The surface this binder covers on ribosome-recycling factor runs lengthwise along the target's helical bundle, taking in a nearby loop at one end. It is a long strip of nonpolar side chains with charged residues along its edges. The binder is a 64-residue minibinder with two helices joined by a loop. All structures and binding effects here are model predictions, and experiments might show something different.

Target sequence: MQRAVEHTQTEYATVRTGRATPALVEKLKVNYYGVEVPLQQLAGFSVPEARVLVVQPFDRGSMDAISKALMNSDLGINPSNDGEVLRLVFPPLTEERRRDLVRVVKQMAEDGRVAVRNLRRSARQDLDALEKDKEISSDDKERFSKELDRFTQNAVNEIDSALNAKEQELLEI

Starting binder sequence: SGRSSISGSEFVEAAAEALKEVVKIFKDGIDRFMYGDFEYDSDFAERLAERLLEIFRERVRRLR

The two are predicted to dock like this:
């Protein structure tokens, strides 16, 4: 729990991975002609680059209201206005932040592998009990044990593949 | 037979379903963490392990 001690967390709490995504802002309330409206209803979004979010108002009359809402938000980013769109440029992850994220993802993967191994152990105990009670033969137990081991390894491999993909994603940010 | 024994394919199928759920929960958890929806805490591993055993045992019980 103390890992949430990062000072200046407002900026990093809203942009955890350093990637621009509409989800960061689409629910932001904008004062549109006196009514609070989610930004998603007032603008389209695009991500031309990994750290750039483009906000295109459907109605150019709302540009200033949208810009003000973004500036007053906890994003810590000043939108740039070129007259047609607002551009939000997100800072890249610091090396410290990247290292912290990799550490957490690695721990989650290890927890997943432990859970898979615990399930295998429980299932093997159940197979042993079924054989002892003569509900399955010794040949059946051996065959089912091999199948169980195969499915367990496949699950571990999927967890390892997901971990590797996320580590690569974090290196590219 | 009948209900008094578990076929091998049904047992393996139950285990495979539980293992697929493990992988799904884990992948979803990583994605939620990466997008800031989720703070990883010390209880996550215990909850994951307990839930997976519950799922497996429930499916095996339904076979009997």
């Amino acid at each position: 729990m103390q890992r949430a001690v990062e000072h200046t967390q407002t900026e990093y709490a809203t942009v955890r991975t350093g990637r621009a995504t509409p989800a960061l802002v689409e629910k932001l309330k904008v004062n549109y002609y006196g009514v609070e409206v989610p930004l998603q209803q007032l603008a389209g979004f695009s991500v031309p680059e990994a750290r750039v979010l483009v906000v295109q108002p459907f109605d150019r009359g709302s540009m200033d209201a949208i810009s003000k809402a973004l500036m007053n938000s906890d994003l810590g980013i000043n939108p740039s206005n070129d007259g047609e769109v607002l551009r939000l440029v997100f800072p890249p992850l610091t090396e410290e932040r990247r290292r912290d994220l990799v550490r957490v993802v690695k721990q989650m993967a290890e927890d997943g592998r432990v859970a898979v191994r615990n399930l295998r152990r429980s299932a093997r105990q159940d197979l042993d009990a079924l054989e002892k009670d003569k509900e399955i033969s010794s040949d059946d137990k051996e065959r089912f044990s091999k199948e169980l081991d195969r499915f367990t390894q496949n699950a571990v491999n999927e967890i390892d593949s997901a971990l590797n993909a996320k580590e690569q994603e974090l290196l590219e940010i | 037979s009948g209900r008094s024994s578990i076929s091998g394919s049904e047992f393996v199928e139950a285990a495979a379903e539980a293992l697929k759920e493990v992988v799904k929960i884990f992948k979803d958890g990583i994605d939620r963490f990466m997008y800031g929806d989720f703070e990883y805490d010390s209880d996550f591993a215990e909850r994951l392990a307990e839930r997976l055993l519950e799922i497996f045992r429930e499916r095996v019980r339904r076979l009997r």

The binder's first helix makes most of the contact. Its V12, A16 and L19 gather around target F151, while F26, I30 and F33 surround target M108. Binder K27, D31 and E39 form salt bridges with target E158, K166 and R16, respectively, and the second helix lies along target A115 and L119. Every mutation is in the binder, and each design is compared with the incumbent, the best design so far, which is initially the starting sequence.

With L19F+V23I, predicted binding is essentially unchanged. The phenylalanine keeps leucine's contacts with target V116, L119 and F151, and trades A155 for R120 and T152. Binder I23 meets target A155 and E158 just as valine did. There seems to be room for these larger hydrophobic side chains but little reward, and the incumbent stays.

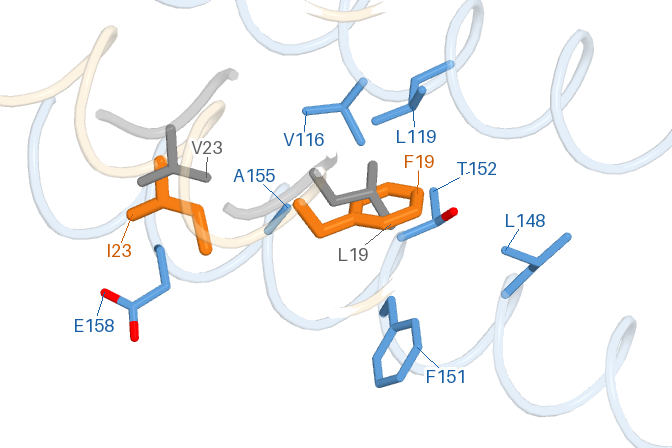
L19F+V23I near target V116, L119, F151 and A155, with old side chains in gray, new ones in orange and target residues in blue. These views use one predicted model apiece and draw its polar contacts as dashes; some don't hold up in repeat predictions, and the text doesn't count them.

F26H+F38Y is predicted to bind worse. Binder F26 lay against target M108, A109 and I159; histidine hydrogen-bonds to the M108 backbone and exchanges A109 for G112. Position 38 loses its faint contact, and binder V22, A45 and L48 lose their target partners. A smaller, more polar ring may fill this nonpolar site less well, though the mutations are not separated.

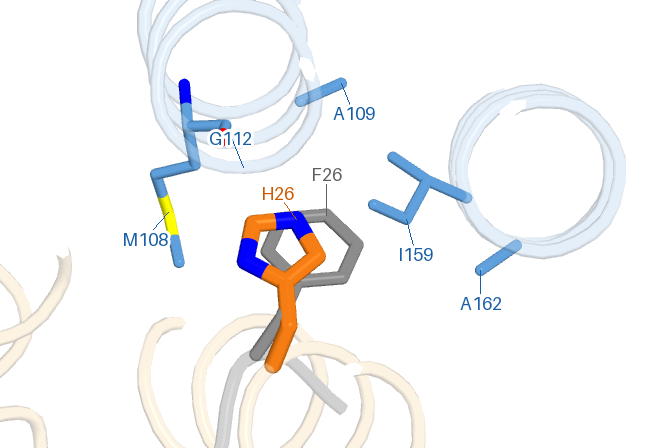
F26H beside target M108, A109, G112 and I159.

L19M+V23Q is expected to be a weaker binder. The complex cannot be placed reliably, so there are no new contacts to read. Trading branched hydrophobic residues for a flexible methionine and a polar glutamine could loosen the fit around target V116, F151 and A155, but that is conjecture.

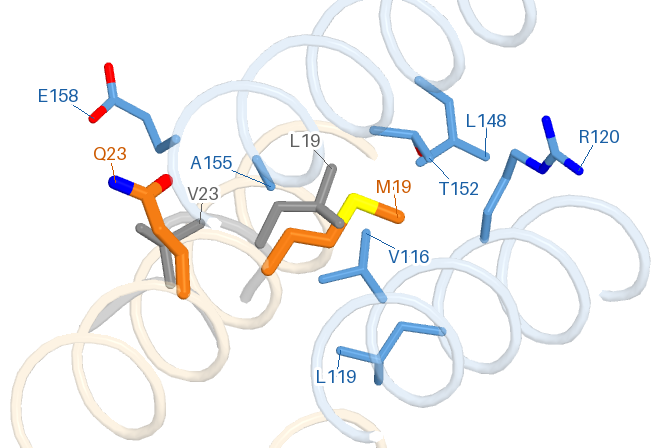
L19M+V23Q with target V116, L119, A155 and E158.

F38Y+F56V leaves predicted binding about where it was, and is not kept. Binder Y38 only grazes target R16, and V56 retains target L119 while losing A123. Neither phenylalanine looks essential, which points toward F26H as the likelier cause of the earlier loss with F26H+F38Y.

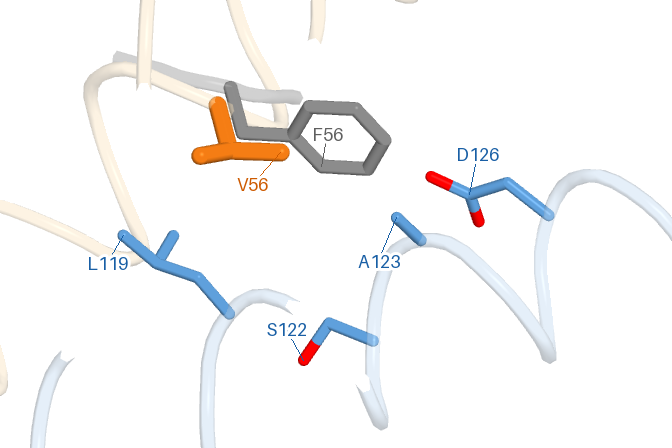
F56V near target L119, S122, A123 and D126.

For L19R+F33L, the predicted effect is strongly negative. No dependable binding arrangement emerges. Binder L19 sat among target V116, L119, F151 and A155, where a charge would probably be costly to bury. Binder F33 covered target L101, V104, V105 and M108, so shrinking it may also contribute.

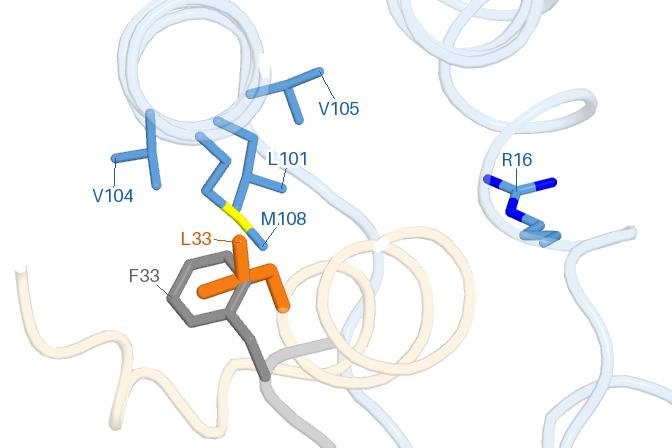
F33L among target R16, L101, V104, V105 and M108.

V12S+L53D has no appreciable effect on predicted binding, so the incumbent stands. Binder S12 still touches target F151 and now hydrogen-bonds to E147, while D53 gives up leucine's contact with target L119. The new bond might offset lost packing, or both positions may simply tolerate polar residues.

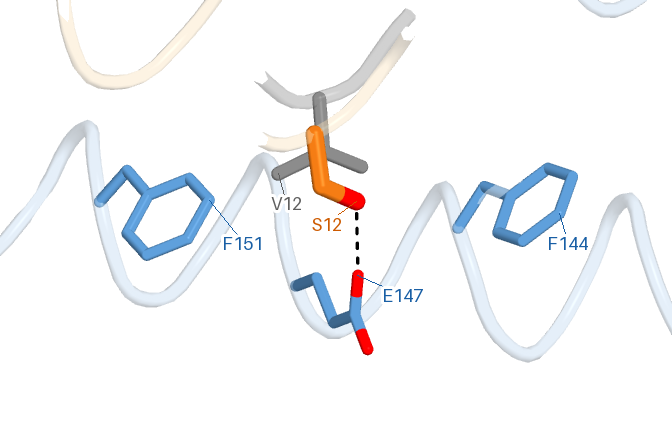
V12S beside target F144, E147 and F151.

E39P+Y40R is predicted to impair binding. Proline removes the salt bridge to target R16 and only brushes M108. Binder Y40 had rested on target V104, Q107 and M108 and hydrogen-bonded to D111, whereas arginine finds no lasting partner, even with that aspartate available. The binder loop probably provides a real anchor, though either mutation could account for the loss.

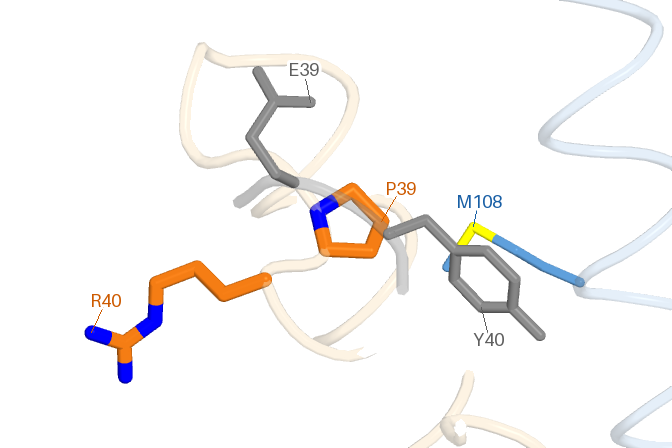
E39P+Y40R near target M108, with the old binder superimposed on the new pose.

Predicted binding is reduced with L19I+V23F. Of leucine's partners, isoleucine keeps only target L119, and binder F23 trades target A155 for I159 while staying against E158. Binder K27 also loses its salt bridge to target E158 and its contact with A162. Branching close to the backbone at 19 and extra bulk at 23 may keep the helix from seating properly.

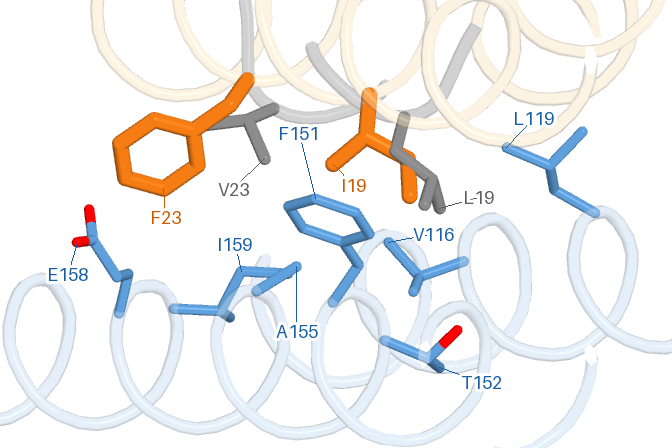
L19I+V23F with target V116, L119, F151, A155, E158 and I159.

F33I+L48G is predicted to bind about as well as the incumbent, and is not carried forward. Binder I33 keeps only target L101, losing the rest of the phenylalanine's packing and the backbone hydrogen bond to target R16. Binder G48 no longer reaches target A115. The contacts do not explain why this costs so little, but the tolerance at 33 makes arginine the stronger suspect in L19R+F33L.

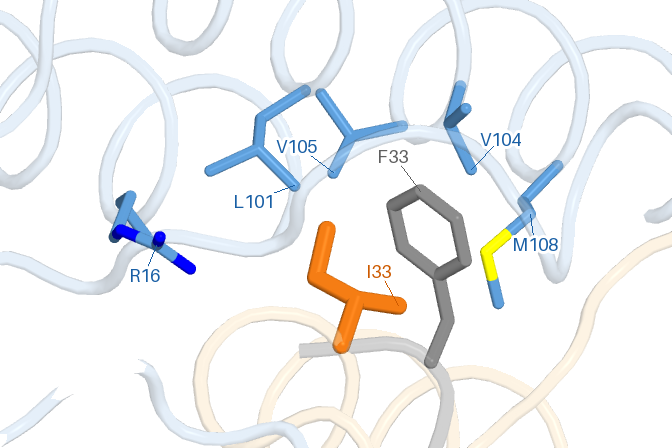
F33I with target R16, L101, V104, V105 and M108.

The predicted effect of S4N+V12Y is negative. The placement of the binder becomes uncertain. Binder S4 had hardly met target E135, whereas V12 sat against target E147 and F151. Since serine is tolerated at 12, the size of tyrosine is a plausible culprit.

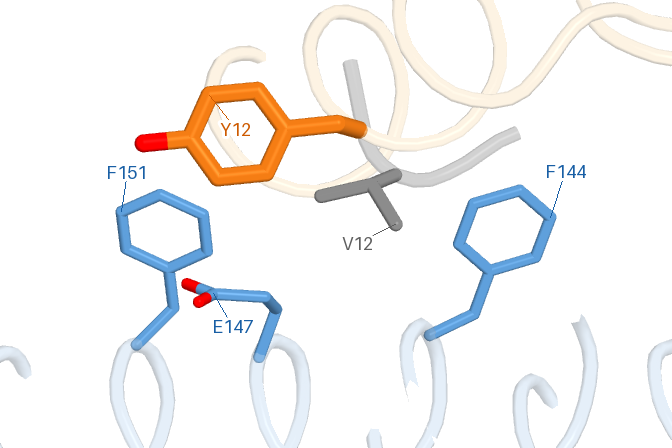
V12Y near target F144, E147 and F151.

F11L+F26Y is expected to be a stronger binder, and becomes the incumbent. Binder L11 keeps target L127 and adds D126. The ring at 26 leaves target M108, A109 and I159 for D111, G112 and A115, where the missing side chain of glycine may offer it a flat surface. The whole binder shifts: its I30 gains target A109 and A162 and its S9 reaches target F144, although the salt bridge from binder K27 is lost. The benefit may lie in this reseating, and cannot be assigned to either mutation alone.

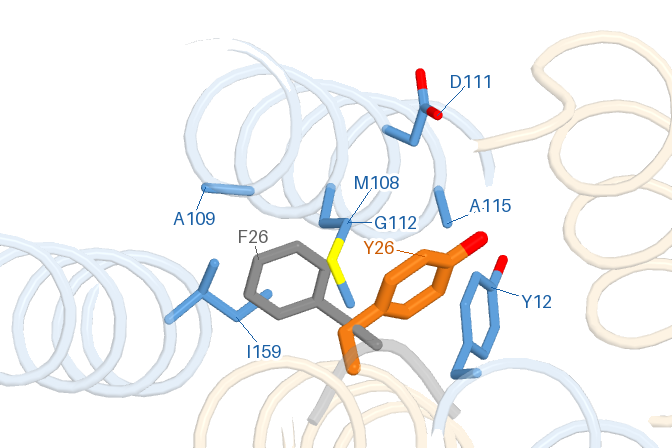
F26Y with target M108, A109, D111, G112, A115 and I159.

Against this new incumbent, L19Y+M34W is predicted to bind worse. Binder Y19 keeps leucine's contacts and adds hydrogen bonds to target T152 and the backbone of target R120. Binder W34 reaches target R19 and E169, where methionine made only glancing contacts elsewhere, while binder S9 loses target F144. The added bonds may not repay the cost of taking a hydroxyl out of water, or the tryptophan may be too bulky.

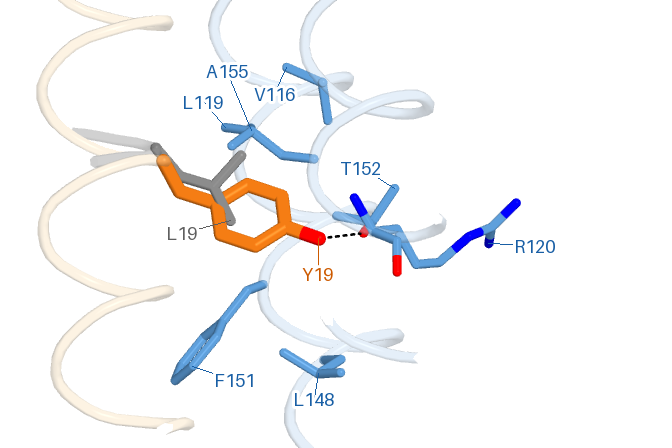
L19Y among target V116, L119, R120, F151 and T152.

L19Y+Y35F is predicted to impair binding severely. Binder Y19 again hydrogen-bonds to target T152. In the incumbent, binder Y35 lies against target R16 and makes backbone-mediated hydrogen bonds with R16 and R97; phenylalanine loses these and meets target T21 instead. Binder G36, F38 and Y40 also lose contacts. Tyrosine at 19 is common to both setbacks, and the disturbed loop may explain why this one is larger.

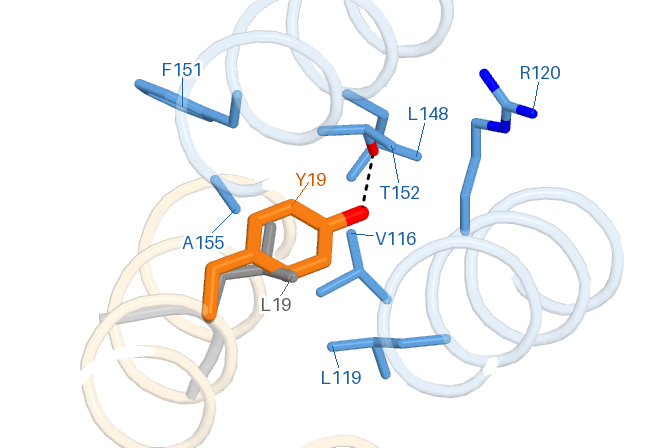
L19Y with target V116, L119, F151, T152 and A155.

Predicted binding is little changed by I6V+A15L, and the incumbent remains. Binder L15 turns alanine's marginal contacts with target L119, A123 and L148 into proper packing. However, binder V6 loses target L130, and the hydrogen bonds from binder Y35 and G36 to target R97 disappear. Gains and losses may cancel.

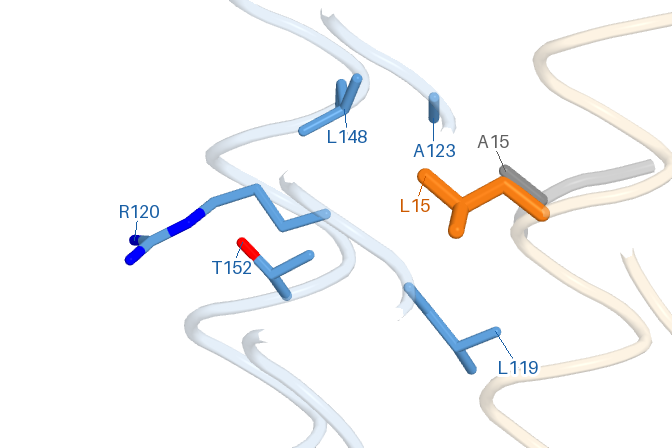
A15L beside target L119, A123 and L148.

The predicted effect of S9G+F56D is roughly neutral, so it is not adopted. Glycine nearly lets go of target F144, and aspartate replaces the ring's packing against target L119, S122 and A123 with a hydrogen bond to S122. The binder shifts, its L11 gaining target A123 and L130 and its K27 recovering the salt bridge to target E158. Again, position 56 appears not to need a ring.

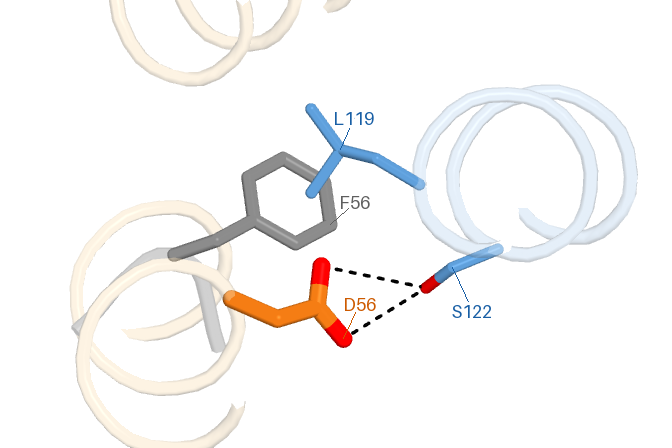
F56D near target L119 and S122, with the old binder superimposed on the new pose.

I6R+R59T is expected to be a weaker binder. Arginine at 6 loses target L130, position 59 makes no persistent contact before or after, and binder R64 gains a salt bridge to target D133. Valine at 6 also lost L130 without an overall penalty, so the contacts leave this result unexplained.

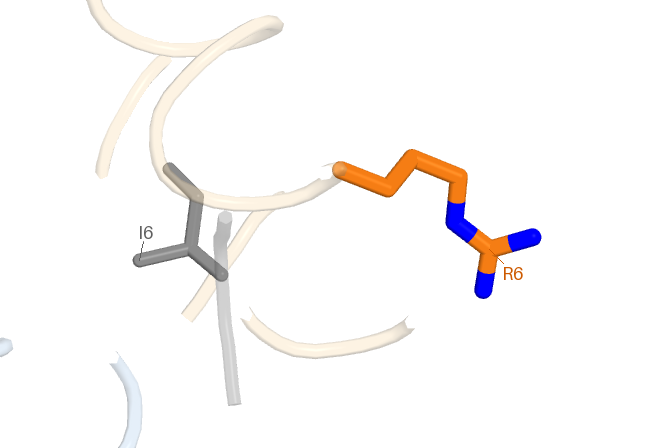
I6R, with the old binder superimposed on the new pose and no target residue close enough to be drawn.

A18Y+I30V is predicted to improve binding, and takes over as the incumbent. Binder Y18 touches target L119 as alanine did, presumably with more surface. Binder V30 keeps target M108 and K166 and trades A109 and A162 for V105 and L163. As the pose shifts, binder V23 gains target I159, D31 regains its salt bridge to target K166, and F33 recovers its backbone hydrogen bond to target R16, although the bonds to target R97 are lost. The smaller valine may let the helix settle more snugly, but the tyrosine's share is unknown.

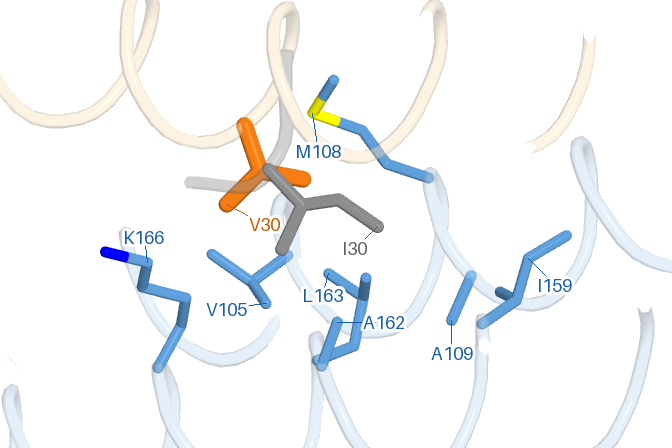
I30V among target V105, M108, A109, A162, L163 and K166.

This design, carrying F11L+A18Y+F26Y+I30V, is the best of the run. It is predicted to bind far better than the starting design, with a confidently modelled interface.

Final binder sequence: SGRSSISGSELVEAAAEYLKEVVKIYKDGVDRFMYGDFEYDSDFAERLAERLLEIFRERVRRLR

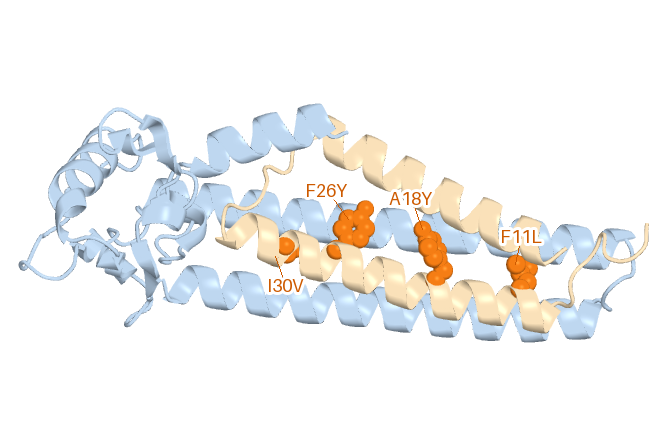
The whole final complex, with the target in pale blue, the binder in pale orange and side chains that differ from the start as orange spheres.

For this target, the predictions favor a long helix whose hydrophobic face follows the strip from target F151 to M108. Binder position 19, facing target V116, L119 and F151, suits leucine or phenylalanine, and 23 suits valine or isoleucine over target A155. The favored pairs are leucine at 11 with tyrosine at 26, the latter over target G112, and tyrosine at 18 with valine at 30, the latter between target V105 and L163. Around this core, the best design retains binder K27, D31 and E39 opposite target E158, K166 and R16, and binder Y40 hydrogen-bonded to target D111. Binder positions 33, 48, 53 and 56 appear more forgiving.

The predictions disfavor designs with arginine, tyrosine, methionine or isoleucine at 19, glutamine or phenylalanine at 23, histidine at 26 or tyrosine at 12, as well as the loop changes E39P+Y40R and the loss of Y35. Each was tried alongside another mutation, so individual blame remains an inference. Overall, the modelled gains come with reseating the main helix, and extra hydrogen bonds alone do not reliably help.